The target is bacterial translation initiation factor IF-3.

Target sequence: MEKRYRVNWQIRAKDVRVIDPDGKQIGIMPLREALRKAEEYGLDLVEVAPNADPPVCRIMDYGKFKYIQSKKAQEAKRKQHAATQIKEIKLRPSTDEHDLQIKLRKIKEFLGDGHKTKVRIIFRGRELAHKEVGEGLMQRILQEVSGIGKPDYQPKFEGRQIVVMLSPLSSKG

Starting binder sequence: SEDEEAVSLIVKILVFMIMNGEDPDLVKKMIKNLVADFEPELIERQIKRQIAEADDEDEKLYLKLLLRSVRFENRELEAEEAQ

All structures described here, and all gains, losses and neutral effects, are computed estimates rather than measurements.

## Mutant 1: E57P

Consider E57P, which is predicted to leave binding essentially unchanged. Glu57, in the binder's fourth helix, only grazes target Arg36, and proline makes no lasting contact. The position appears to contribute little, and the starting design remains the parent.

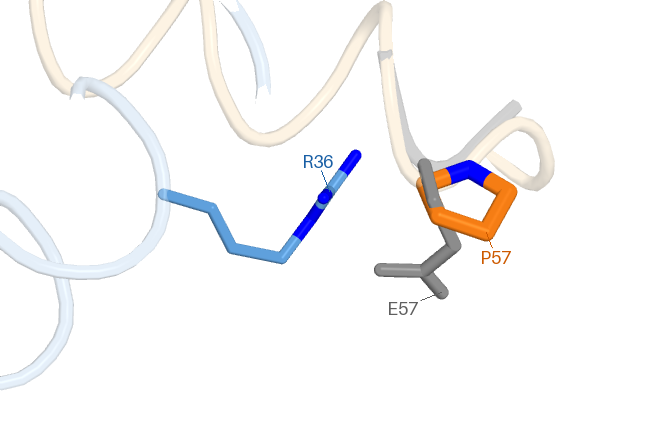
E57P near target Arg36, with the old side chain in gray, the new one in orange and target residues in blue. The close-ups each come from a single predicted structure, whose polar contacts are dashed; the text follows the consensus of the predictions, so the two can differ.

## Mutant 2: I18M

If the binder takes on I18M, its predicted engagement with the target is enhanced. Both side chains pack from the first helix against target Trp9, but flexible methionine may let the binder settle differently. Binder Tyr62 now packs on target Arg32, which also gains a backbone hydrogen bond with binder Met19. At Trp9, binder Ser69 trades packing for a hydrogen bond and Leu65 loses contact. This mutant becomes the parent.

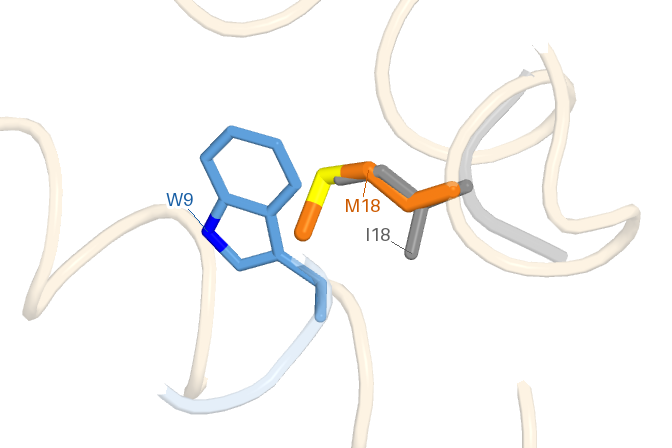
I18M beside target Trp9, with the old binder overlaid on the new pose.

## Mutant 3: F72R

What F72R does, in the prediction, is leave binding about as it was. Phe72, in the fourth helix, rests against target Tyr62, Gly63 and Lys66, whereas arginine forms a salt bridge with target Asp44. The ion pair seems to offset the lost packing, and the parent is retained.

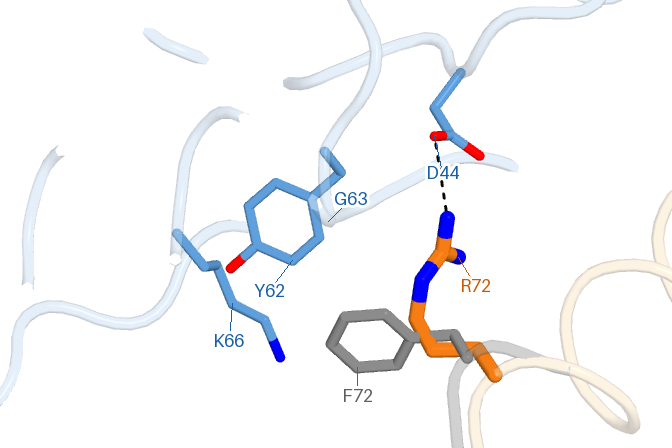
F72R with target Asp44, Tyr62, Gly63 and Lys66.

## Mutant 4: R68I

Consider R68I, which is predicted to weaken binding severely. From the fourth helix, Arg68 hydrogen-bonds to the backbone of target Gly42, packs on Leu43 and pairs with Asp44. Short, nonpolar isoleucine can supply neither polar interaction, which may explain why the mutant cannot be placed reliably on the target. Arg68 stays.

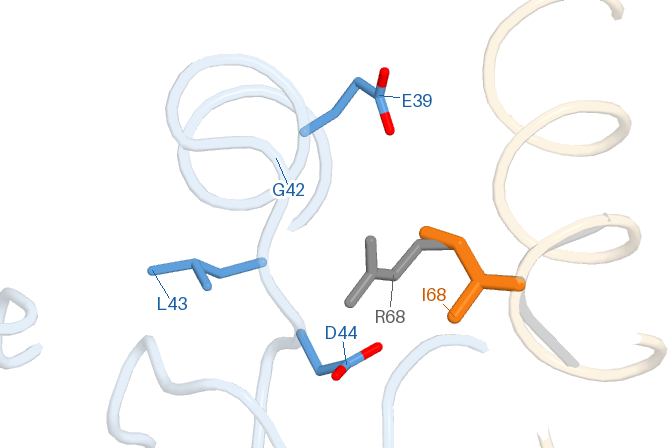
R68I laid onto the parent's pose, with target Glu39, Gly42, Leu43 and Asp44.

## Mutant 5: E81F

If the binder takes on E81F, its engagement is expected to be preserved. Glu81, near the C-terminus, has no stable target contact in this parent. Phenylalanine packs against target Arg92 and Ile122, but this added contact brings no evident benefit, and the substitution is dropped.

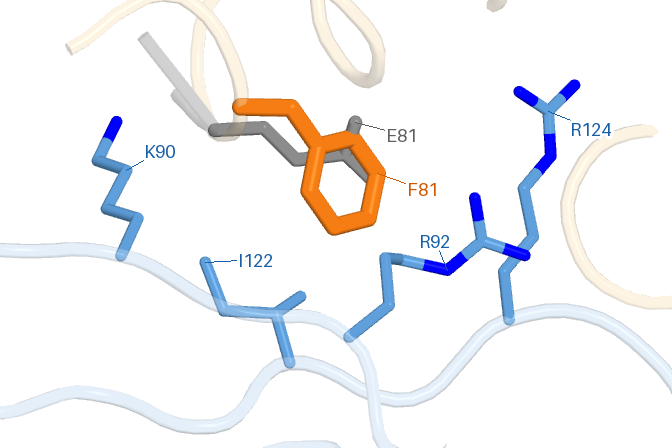
E81F with target Lys90, Arg92, Ile122 and Arg124.

## Mutant 6: D58Q

D58Q reduces predicted binding. Asp58, in the fourth helix, forms salt bridges with target Arg32 and Arg36, while neutral glutamine only packs on and hydrogen-bonds to Arg32. Binder Tyr62 also loses its packing on Arg32, although binder Lys64 gains a salt bridge with target Glu39. The paired arginines appear to favor a negative charge, and Asp58 is kept.

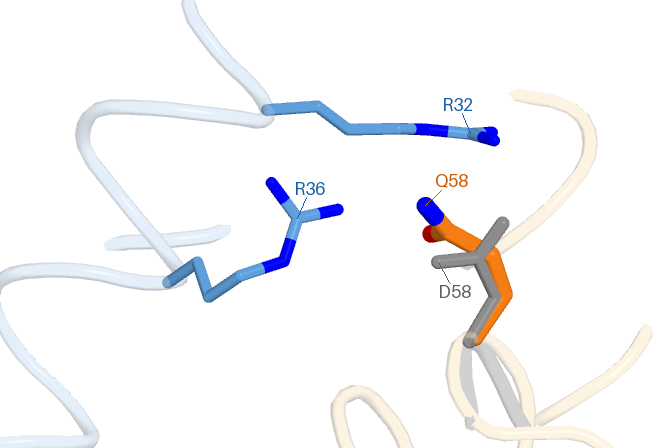
D58Q facing target Arg32 and Arg36.

## Mutant 7: E2R and F72R

Consider E2R with F72R, a pair predicted to have little effect on binding. Position 2, at the start of the first helix, makes no persistent target contact with either charge. Arg72 again exchanges packing on target Tyr62, Gly63 and Lys66 for a salt bridge with Asp44. Neither substitution is carried forward.

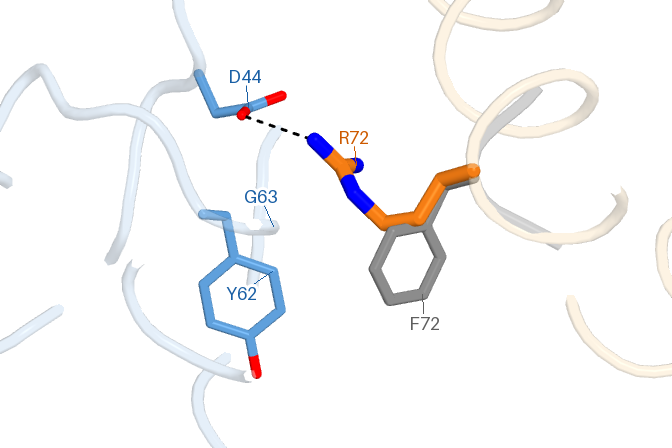
F72R with target Asp44, Tyr62 and Gly63.

## Mutant 8: K28L

If the binder takes on K28L, its modelled engagement improves. Lys28, in the second helix, packs on target Trp9 but brings a positive charge close to target Arg4. Leucine keeps the packing and presumably relieves the repulsion. Farther away, binder Glu81 gains packing on target Arg92 and a backbone hydrogen bond with Lys103. This mutant becomes the parent.

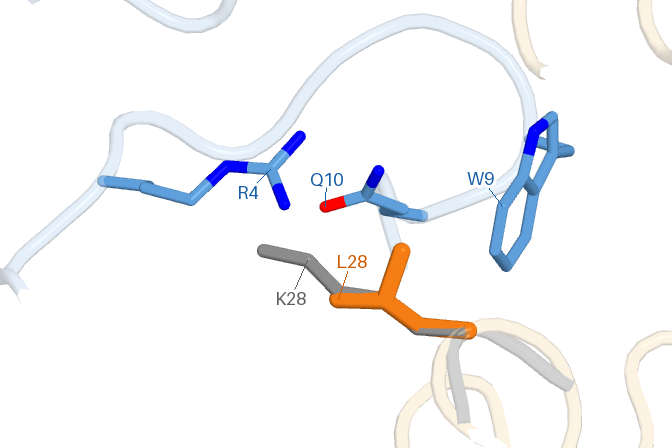
K28L with target Arg4, Trp9 and Gln10.

## Mutant 9: A36E

A36E leaves predicted binding much as it was. Ala36, in the second helix, shares a backbone-to-backbone hydrogen bond with target Gly125. Glutamate preserves it and adds packing and a salt bridge with target Arg160, while binder Lys32 no longer lies near target Arg4. These seemingly favorable contacts do not explain the neutral result. The parent stands.

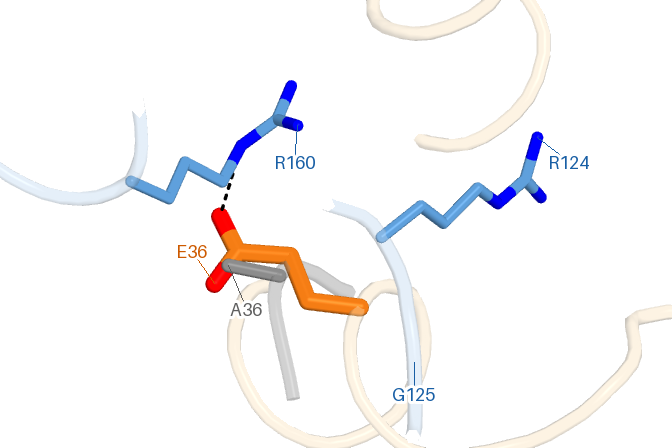
A36E with target Arg124, Gly125 and Arg160.

## Mutant 10: L28F and L61N

Consider L28F with L61N, which together are predicted to weaken binding sharply. In the parent, Leu28 packs on target Trp9, and Leu61 lies in the fourth helix against target Leu35, Arg36 and Glu39. The mutant yields no dependable bound arrangement. Phenylalanine may crowd the tryptophan, or polar asparagine may fail to cover Leu35, but the two effects cannot be separated. Both leucines stay.

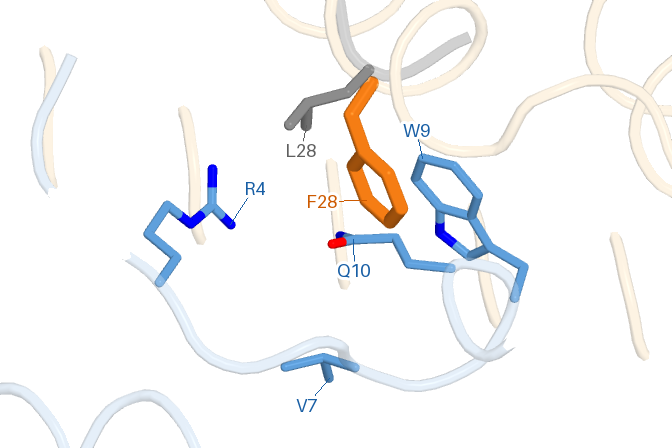
L28F laid onto the parent's pose, with target Arg4, Val7, Trp9 and Gln10.

## Mutant 11: E57D and F72L

If the binder takes on E57D and F72L, its engagement will likely be preserved. Asp57, like glutamate, only brushes target Arg36. Leu72 keeps contact with target Tyr62 but not Gly63 or Lys66, while the binder's own Tyr62 gains packing on target Trp9. An aromatic ring seems dispensable at position 72. The parent is unchanged.

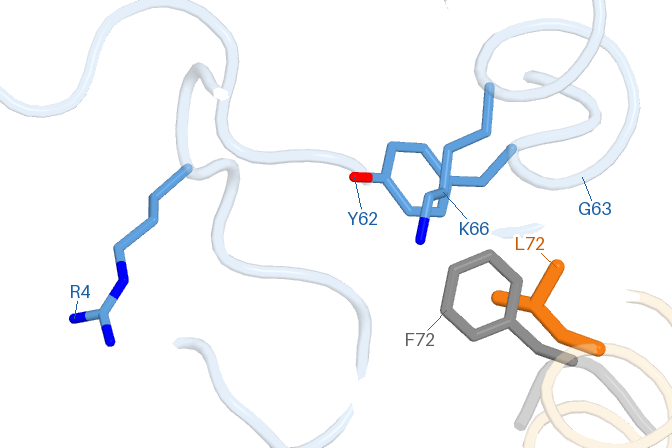
F72L with target Arg4, Tyr62, Gly63 and Lys66.

## Mutant 12: L65I and F72R

Together, L65I and F72R boost predicted binding. In the fourth helix, Ile65 retains leucine's contacts with target Asn8 and Leu35 and adds Trp9. Arg72 pairs with target Asp44 and still packs on target Tyr62, giving up Gly63 and Lys66. Binder Pro24 gains a backbone hydrogen bond with Trp9, while binder Ser69 returns from hydrogen bonding to packing there.

F72R was neutral in an earlier parent, so the gain may come from isoleucine or from the combination, although L65I is not tested alone. This mutant becomes the parent.

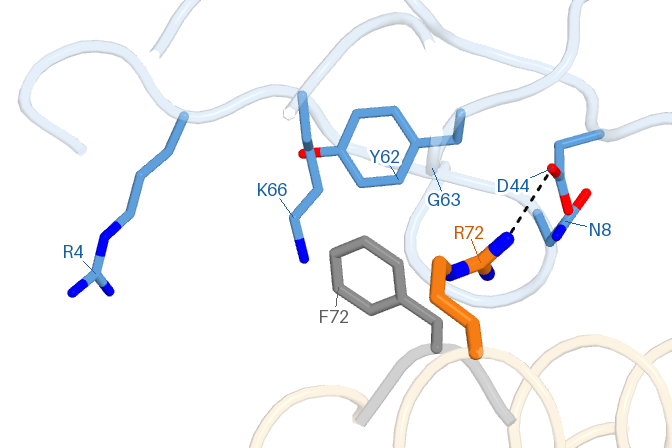
F72R with target Arg4, Asn8, Asp44, Tyr62, Gly63 and Lys66.

## Mutant 13: Y62F

Consider Y62F, which is expected to leave binding alone. Binder Tyr62, in the fourth helix, packs on target Arg32 and Leu35 and hydrogen-bonds to Arg32. Phenylalanine loses only the hydrogen bond, suggesting that the hydroxyl adds little. The parent keeps tyrosine.

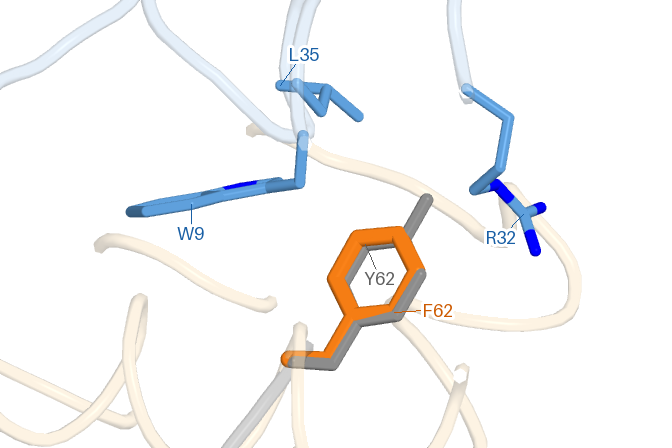
Binder substitution Y62F with target Trp9, Arg32 and Leu35.

## Mutant 14: D3S and V27P

If the binder takes on D3S and V27P, its predicted engagement is enhanced. Position 3, in the first helix, has no stable target contact before or after. Pro27, like valine, packs on target Trp9 from early in the second helix. Nearby, binder Asp25 gains a salt bridge with target Arg4 and Pro24 packs on Arg12. Binder Leu28 loses its packing on Trp9, and Met19 its hydrogen bond with target Arg32.

Proline may reposition the start of the helix, but neither substitution is isolated. Both pass into the new parent.

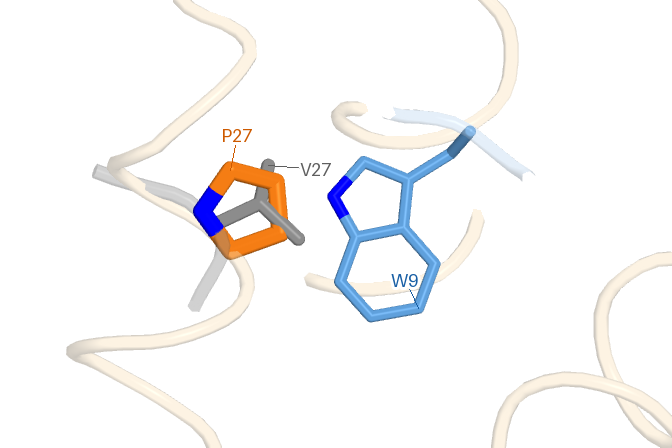
V27P against target Trp9.

## Mutant 15: P24L and E76M

P24L and E76M jointly lower predicted binding. Pro24, in the loop before the second helix, packs on target Gln10 and Arg12 and makes a backbone hydrogen bond with Trp9. Leucine adds packing on target Arg6, and the hydrogen bond shifts to Gln10. In the fourth helix, Glu76 forms a salt bridge with target Lys66, which methionine scarcely reaches. A looser loop or the lost ion pair could be responsible, and the parent is retained.

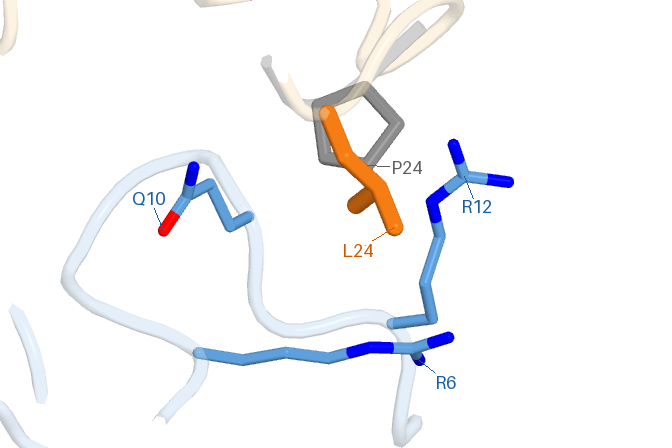
P24L with target Arg6, Gln10 and Arg12.

## Mutant 16: L28K and R72F

Consider L28K with R72F, two reversions that are predicted to worsen binding. Leu28 now only skims target Trp9 and Gln10. Lysine packs on Trp9 but restores the positive charge near Arg4. Phe72 keeps contact with target Tyr62 and Gly63 and adds Lys66, but loses the Asp44 salt bridge. Renewed repulsion would agree with the K28L result, although either substitution may contribute. Neither is kept.

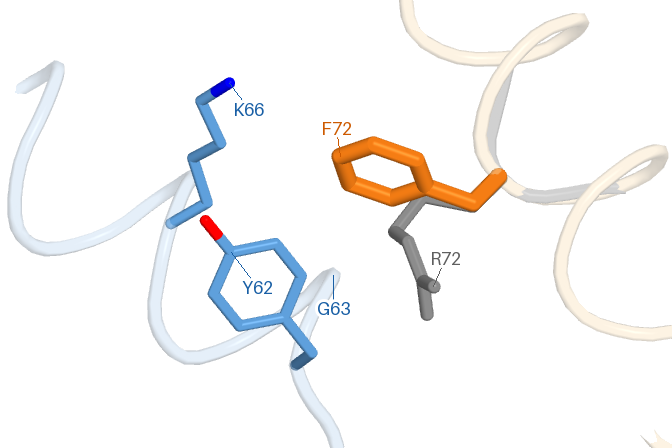
R72F with target Tyr62, Gly63 and Lys66.

## Final design and target preferences

The best design is mutant 14, which carries D3S, I18M, V27P, K28L, L65I and F72R. It is predicted to bind far better than the starting design, with a confidently modelled interface.

Final binder sequence: SESEEAVSLIVKILVFMMMNGEDPDLPLKMIKNLVADFEPELIERQIKRQIAEADDEDEKLYLKILLRSVRRENRELEAEEAQ

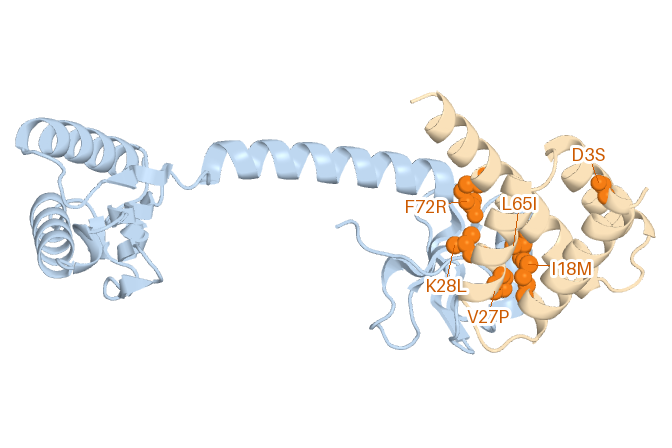
The final complex, with the target in pale blue, the binder in pale orange and side chains that differ from the start as orange spheres.

The predictions favor a largely nonpolar pocket around target Trp9, formed by binder Met18, Pro27, Ile31, Ile65 and Ser69, with Pro24 holding the same target loop. Leu61 and an aromatic residue at binder position 62 lie against the target helix bearing Arg32 and Leu35.

Complementary charges flank this packing. The clearest preferences are for arginine at binder position 68, facing target Asp44, and an acid at 58, facing target Arg32 and Arg36. Binder Asp25 and Glu76 also pair with target Arg4 and Lys66, though their individual value is untested. Position 72 accepts arginine or a hydrophobic side chain, and added contacts at 36 and 81 bring no predicted gain.

The predictions argue against replacing Arg68 with a short hydrophobe, neutralizing Asp58 or placing a positive charge at 28, near target Arg4. They also disfavor L28F with L61N and P24L with E76M, without identifying the responsible member of either pair.